A glutamine in a loop of the BglII control element, from the Bacillus subtilis group, marked the target site examined here. A nanobody was varied against this site, and each variant was compared with the current lead, the best design up to that point. All structures and binding effects were computed estimates that experiments would have to confirm.

Target sequence: MDIRERFGKTVSSIRRKQNLSQEKLAEISKLDRTYIGGVERGERNLSLLNIERLSNALQMEISEVFRLMEGDTHNED

Starting nanobody: QVQLQESGGGLVQPGGSLRLSCAASGTLVSKRLMGWYRQAPGKERELVASINSRGFTIYAESVEGRFTISRDNVKNTLYLQMNSLKPEDTAMYYCRDGRDNSWGQGTQVTVSS

Folding the sequences together gives this model.
Amino acid sequence: MDIRERFGKTVSSIRRKQNLSQEKLAEISKLDRTYIGGVERGERNLSLLNIERLSNALQMEISEVFRLMEGDTHNED
Amino acid sequence: QVQLQESGGGLVQPGGSLRLSCAASGTLVSKRLMGWYRQAPGKERELVASINSRGFTIYAESVEGRFTISRDNVKNTLYLQMNSLKPEDTAMYYCRDGRDNSWGQGTQVTVSS
């Protein structure tokens, strides 16, 4: 799975666990709702700044987001 | 172990102000996601404000512009400054350490004329 797709799935999973809509995540992060949708579908190659905006809006460390991404689909243990 | 102790609640008139404090031990408030939640009778507990390790804050729409979350790293204490209080702000207020999912015992805020 492409890194954009893995990251997008991770963002979507975190957002859903927090009971946030894509619209609400867009509002908090100051990004467009269409952009959030594209991120979650793996259609966007995000800038470092937008990764930080999303991590802040989800109230997670950037490293924690990537740790979840790396462990989510490939960790059997 | 993480222990959180809220204080500063009380009875206040509409338009008044209160400052809530959350004294923490077993954790550093400066290095964690910290938050204030509230629960009114018969309602679900809701997020009021949170602050992450980078200092990014999130507020519930109902309190934005009136409440301010902050912290004092020397005293290892989280604060919630509540201005322009309304009757609908009446609730038990809880401090939370999001990493360990630890909660305090709560402090009551009552806003009535």

Residues were numbered sequentially along each chain, not by an antibody scheme. The glutamine, target Gln59, lay between Asn56, in the preceding helix, and Glu61, further along the loop. The starting binder reached this patch mainly through its second binding loop (CDR2), with Leu33 from CDR1.

## Variant 1

Ser50Gly and Ile58Leu replaced CDR2 residues that respectively hydrogen-bonded to and packed against target Gln59. Adding them was predicted to weaken binding, and the starting design remained the lead. No reliable pose emerged. The lost hydroxyl or the altered branching at position 58 may have unsettled this particular interface.

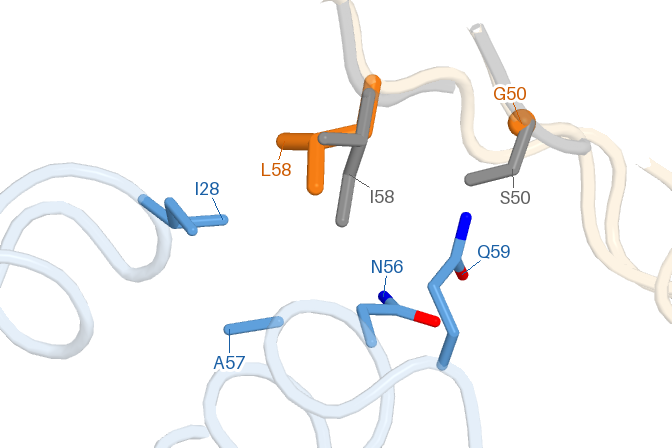
Ile58Leu and Ser50Gly on the earlier pose near target Ile28, Asn56 and Gln59, with old side chains gray, new ones orange and target residues blue. Here and below, any dashes link polar atoms that lie close in one sampled model; only those that persist from model to model count as bonds in the text.

## Variant 2

This variant combined Leu33Ile, Ile58Val and Arg99Asn. Leu33 and Ile58 had packed against target Gln59, while Arg99 in CDR3 had no steady partner. When these replacements were introduced, predicted binding improved greatly, and the variant became the current lead.

Ile33 extended its packing across target Gln59, Met60 and Glu61, Val58 stayed against Gln59, and Asn99 hydrogen-bonded to Glu61. Binder Ser50 also packed against Gln59, although binder Asn52 lost that residue and Ser53 lost its bond to Glu61. Broader coverage of the loop probably outweighed these losses, but no single replacement could be credited.

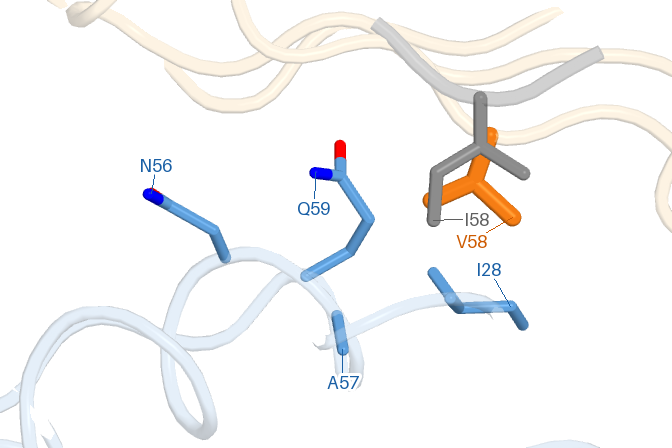
Ile58Val beside target Ile28, Asn56, Ala57 and Gln59.

## Variant 3

Phe56Gln was paired with Gly98Ser. Phe56 had packed against target Ile28 and Asn56 and bonded to Gln59 through its backbone; Gly98 had no consistent contact. Versus the current lead, this variant was predicted to be the stronger binder, and it was carried forward.

The pose shifted. Gln56 hydrogen-bonded to target Glu52 and Asn56, while Ser98 only grazed Gln59. Binder Leu47 now packed against Gln59, Val58 against target Asn56, and binder Glu64 formed a salt bridge with target Lys30. Binder Ser50 lost its packing, and Arg54 loosened from target Glu52 and Ser55. An amide, which both donates and accepts hydrogen bonds, plausibly suited this polar helix face.

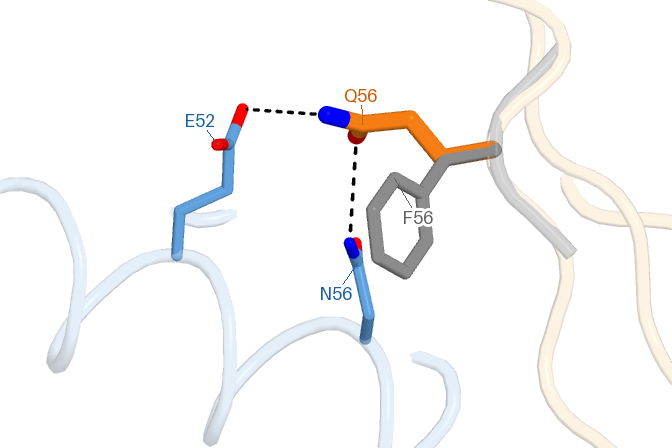
Phe56Gln beside target Glu52 and Asn56, with the old binder laid onto the new pose.

## Variant 4

Gln56Leu removed the amide bonded to target Glu52 and Asn56, and Ser98Tyr enlarged a residue that grazed Gln59. Following these replacements, predicted binding fell sharply, and the lead was kept. The pose was uncertain. Leucine could not supply the side-chain hydrogen bonds, and tyrosine may have crowded the loop.

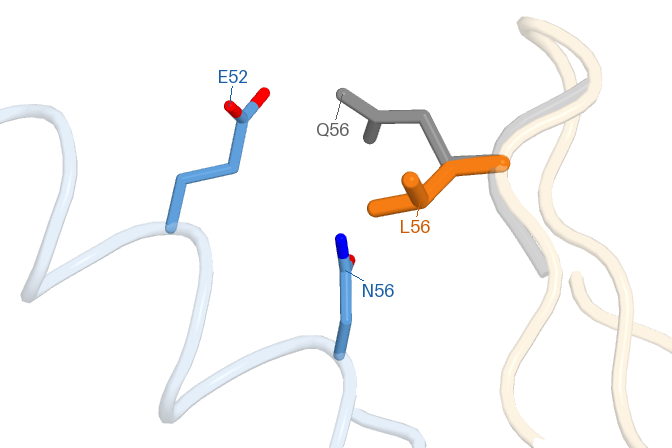
Gln56Leu on the earlier pose, beside target Glu52 and Asn56.

## Variant 5

Ser50Lys and Arg54Tyr altered residues in light contact, Ser50 with target Gln59 and Arg54 with Glu52, Asn56 and Glu61. Carrying both, the modelled complex appeared far less stable than the current lead, and no dependable pose was found. Lysine may have been too long, while tyrosine removed a positive charge near the target glutamates.

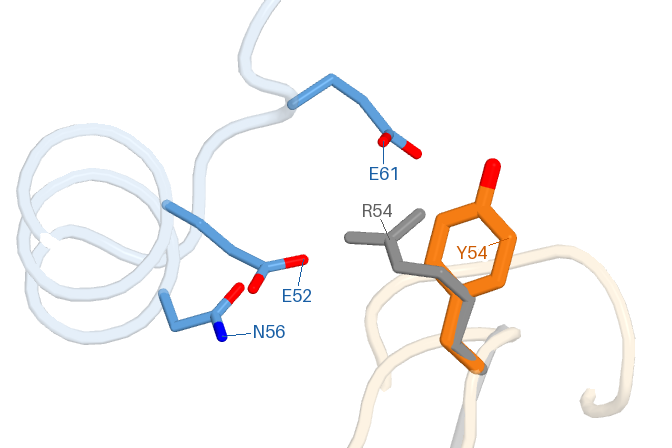
Arg54Tyr on the earlier pose, near target Glu52, Asn56 and Glu61.

## Variant 6

Ser50Thr added a methyl group at the edge of target Gln59, and Asn99Asp replaced the amide bonded to Glu61. The computed outcome against the current lead was strongly negative for binding. The binder could not be placed with confidence. Aspartate probably exchanged a hydrogen-bond donor for a charge that repelled Glu61, although threonine could also have contributed.

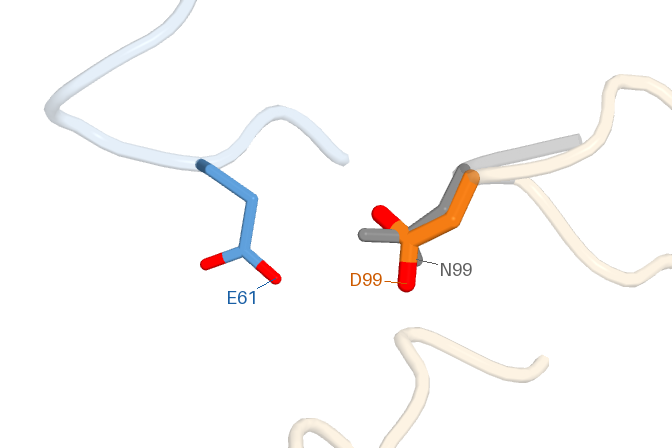
Asn99Asp on the earlier pose, beside target Glu61.

## Variant 7

Ile33Ser shortened the side chain spanning target Gln59, Met60 and Glu61, and Ser98Arg lengthened one that brushed Gln59. Adding these replacements was expected to make binding much weaker. No clear pose resulted. Serine offered little nonpolar surface to cover the loop, and arginine may have lacked room.

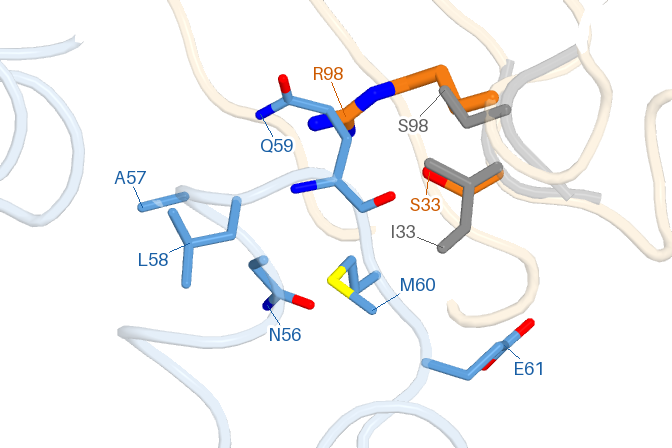
Ile33Ser and Ser98Arg on the earlier pose, along target Asn56 to Glu61.

## Variant 8

Ile33Leu and Gln56Phe restored starting residues where the lead packed against the target loop and bonded to Glu52 and Asn56. When they were reintroduced, predicted binding was greatly weakened, with no reliable pose. Both residues had been accommodated in the starting complex, which suggested that the shifted pose depended on Ile33, Gln56 or both.

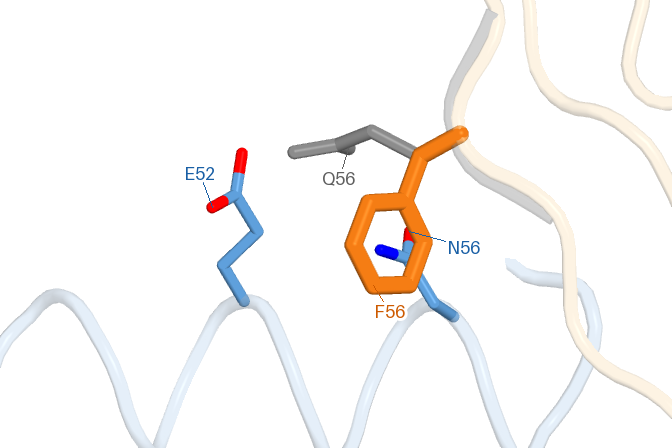
Gln56Phe on the earlier pose, beside target Glu52 and Asn56.

## Variant 9

This variant carried Asn52Phe, Val58Ile and Asn99Lys. Binder Asn52 had hydrogen-bonded to target Asn56, Val58 had packed against it, and Asn99 had bonded to Glu61. Versus the current lead, it was predicted to be a much weaker binder.

Phe52 and Ile58 both packed against target Asn56, but Lys99 merely brushed target Glu64, forming no salt bridge with Glu61. Binder Ser98 gained a bond to Gln59, while Gln56 lost its bond to Glu52. Nonpolar packing apparently did not compensate for the lost hydrogen bonds.

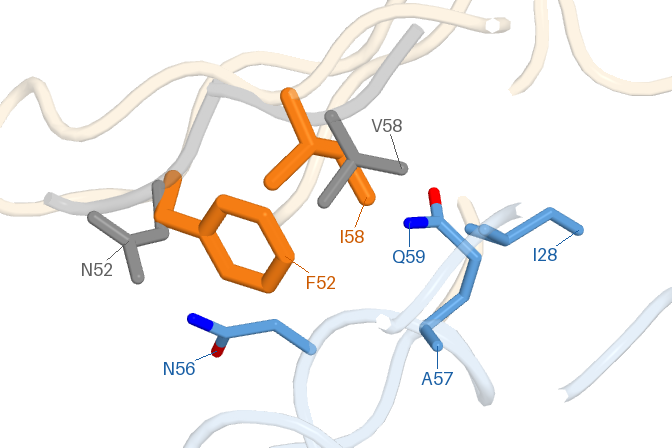
Val58Ile and Asn52Phe near target Ile28, Asn56, Ala57 and Gln59.

## Variant 10

Ile33Tyr and Ser98Gln enlarged, respectively, the residue lying across target Gln59 to Glu61 and one just touching Gln59. Following these replacements, computed binding was greatly reduced and the pose was unresolved. Either larger side chain may have held the binder away from the loop.

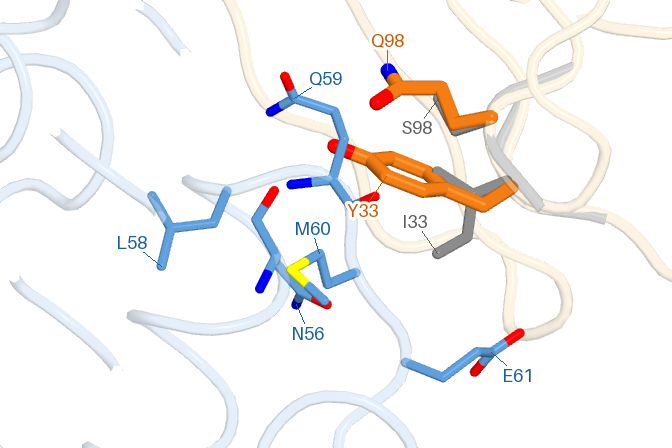
Ile33Tyr and Ser98Gln on the earlier pose, near target Gln59, Met60 and Glu61.

## Variant 11

Ser98Asp and Asn99Lys put opposite charges in CDR3, where serine had grazed target Gln59 and asparagine had bonded to Glu61. Carrying them, the modelled complex appeared much less stable than the current lead. No trustworthy pose emerged. Aspartate may have been repelled by Glu61, and lysine, despite its complementary charge, perhaps lacked asparagine's fit.

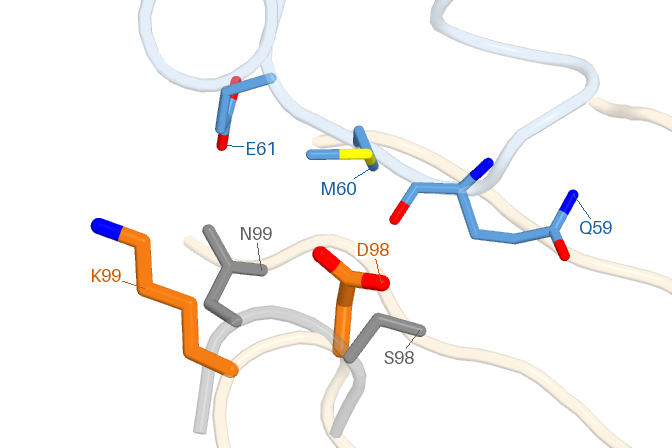
Asn99Lys and Ser98Asp on the earlier pose, beside target Gln59, Met60 and Glu61.

## Variant 12

Ser50Ile, Asn52Ser and Ser98Gln replaced both serines bordering target Gln59 and the asparagine bonded to Asn56. The computed result against the current lead was heavily unfavorable for binding, and the pose was uncertain. Added bulk may have crowded Gln59, while Ser52 may have been too short to reach its partner.

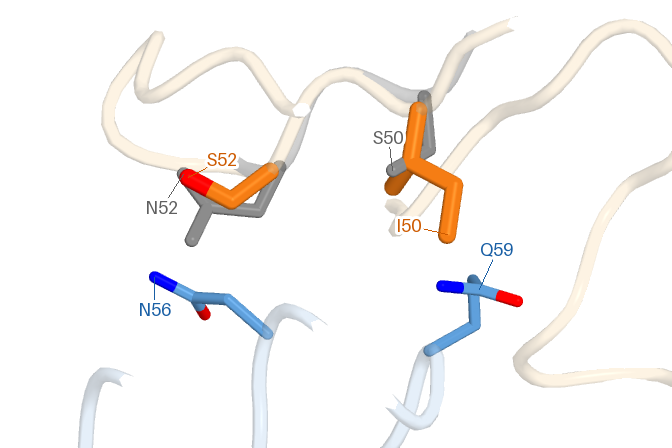
Ser50Ile and Asn52Ser on the earlier pose, beside target Asn56 and Gln59.

## Variant 13

This variant combined Ile33Val, Arg54Trp and Gln56Arg. Ile33 had covered the target loop, Arg54 had lain near Glu52, Asn56 and Glu61, and Gln56 had bonded to Glu52 and Asn56. Adding the replacements was predicted to weaken binding greatly. Without a settled pose the cause was unclear, but moving the arginine to position 56 did not make up for the other changes.

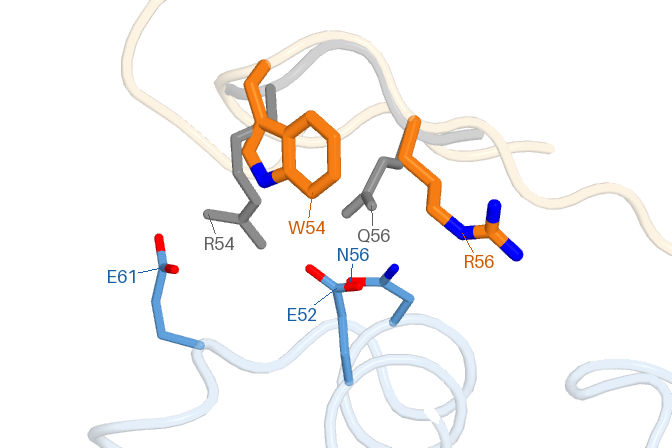
Gln56Arg and Arg54Trp on the earlier pose, near target Glu52, Asn56 and Glu61.

## Variant 14

Ser50Met, Asn52Gly and Arg54His altered CDR2, where Ser50 had grazed target Gln59, Asn52 had bonded to Asn56, and Arg54 had skirted Glu52, Asn56 and Glu61. When they were introduced, predicted binding deteriorated sharply, leaving no credible pose. The missing amide, the diminished positive charge and the bulk of methionine were all possible causes.

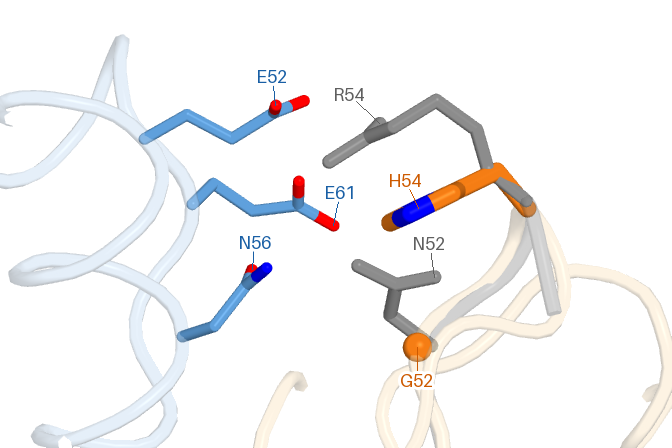
Arg54His and Asn52Gly on the earlier pose, near target Glu52, Asn56 and Glu61.

## Variant 15

Ser50Gly and Ser98Ala removed the hydroxyls from the residues lightly touching target Gln59. Versus the current lead, this variant was predicted to bind more strongly, and it became the new lead.

Gly50 and Ala98 still only grazed Gln59, but binder Val58 gained packing against target Ile28. Smaller side chains may have let the surfaces settle together and spared the cost of burying unpaired hydroxyls. Ser50Gly had also appeared in variant 1, alongside Ile58Leu and when Ser50 still bonded to Gln59, so its effect probably depended on context.

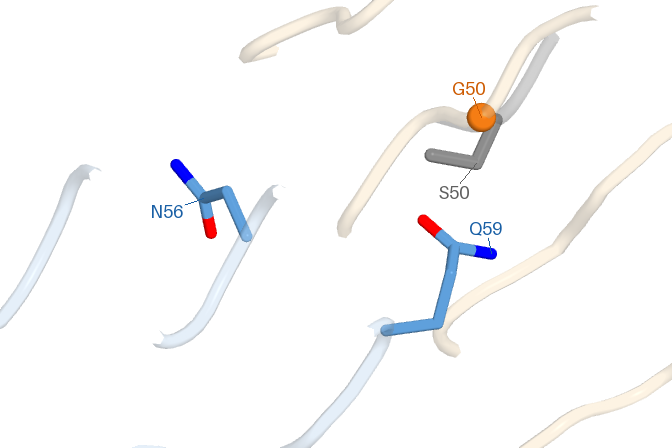
Ser50Gly beside target Asn56 and Gln59.

## Variant 16

Gly50Tyr, Ile51Val and Tyr59Arg changed marginal contacts: binder Gly50 and Ile51 had brushed target Gln59, and Tyr59 had brushed Ile28. Following these replacements, predicted binding dropped steeply, and the lead was retained. No reliable pose was obtained. A ring in place of glycine was a likely obstruction, although its effect was not isolated.

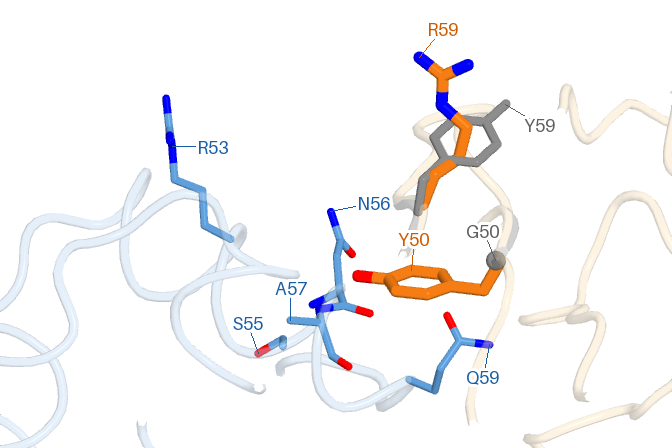
Gly50Tyr and Tyr59Arg on the earlier pose, near target Ser55, Asn56 and Gln59.

## Variant 17

Ile33Asn, Gly50Ser and Gln56Phe replaced the residues that covered the target loop, bordered Gln59, and bonded to Glu52 and Asn56, respectively. Carrying them, the modelled complex appeared far less stable than the current lead, and its pose was indeterminate. Since an earlier lead had tolerated Ser50, lost packing at position 33 and lost hydrogen bonds at 56 were the likelier causes.

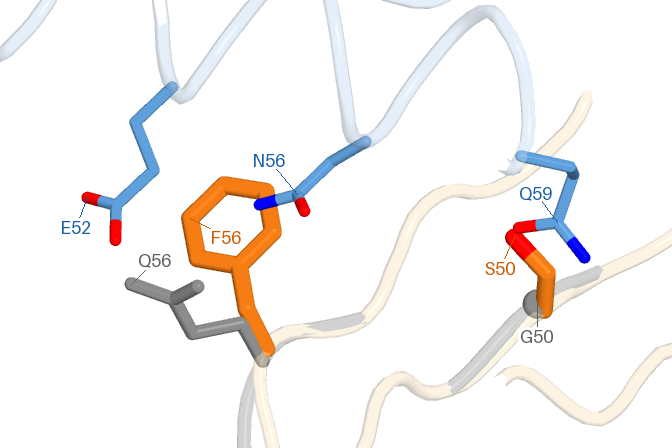
Gln56Phe and Gly50Ser on the earlier pose, near target Glu52, Asn56 and Gln59.

## Variant 18

Asn52Thr and Asn99Asp replaced the asparagines bonded to target Asn56 and Glu61, respectively. The computed outcome against the current lead was markedly negative for binding. The binder adopted a different pose, with Thr52 against target Met60 and Glu64 and Asp99 in a salt bridge with Arg67. Losing the amides, together with repulsion from Glu61, may have driven it into this poorer arrangement.

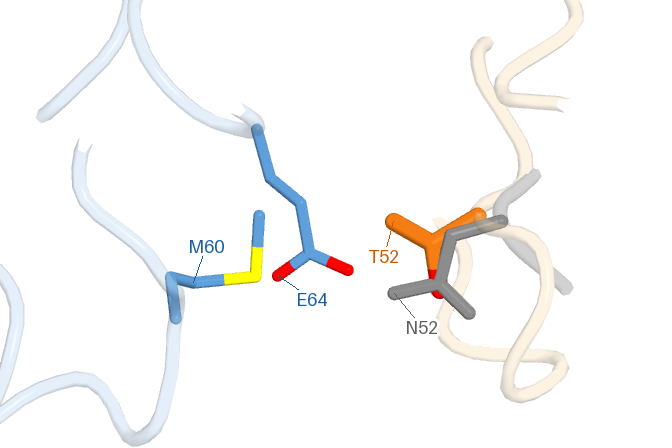
Asn52Thr beside target Met60 and Glu64, with the old binder laid onto the new pose.

## The final design

Variant 15 was the best overall, with a confidently modelled interface and far better predicted binding than the starting nanobody. It carried Leu33Ile, Ser50Gly, Phe56Gln, Ile58Val, Gly98Ala and Arg99Asn.

Final nanobody: QVQLQESGGGLVQPGGSLRLSCAASGTLVSKRIMGWYRQAPGKERELVAGINSRGQTVYAESVEGRFTISRDNVKNTLYLQMNSLKPEDTAMYYCRDANDNSWGQGTQVTVSS

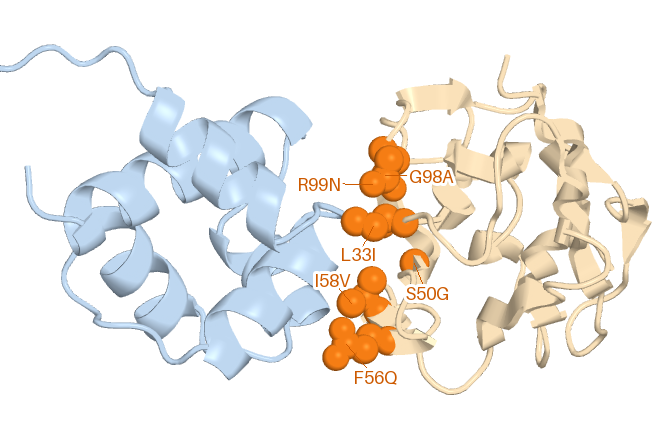
The whole final complex, with the target pale blue, the binder pale orange and side chains differing from the start as orange spheres.

## What the predictions favored

Because replacements were always made together, preferences at individual positions remained inferences. The predictions favored aliphatic packing around the target loop and neighboring helices: binder Ile33 across Gln59, Met60 and Glu61, framework Leu47 against Ile28 and Gln59, and Val58 against Ile28 and Asn56.

Neutral amides supplied the hydrogen bonds, with binder Asn52 bonding to target Asn56, Gln56 to Glu52 and Asn56, and Asn99 to Glu61. Salt bridges joined binder Arg54 to target Glu52 and binder Glu64 to target Lys30. Binder Glu61 lay against the like-charged target Glu27, a possible liability that no variant tested.

The predictions disfavored bulky or charged residues at binder positions 50 and 98, smaller or aromatic substitutes for Ile33, loss of Arg54, and charged or nonpolar substitutes for the amides. They favored glycine at 50 and alanine at 98, leaving room beside target Gln59 for the surrounding side chains to pack and bond.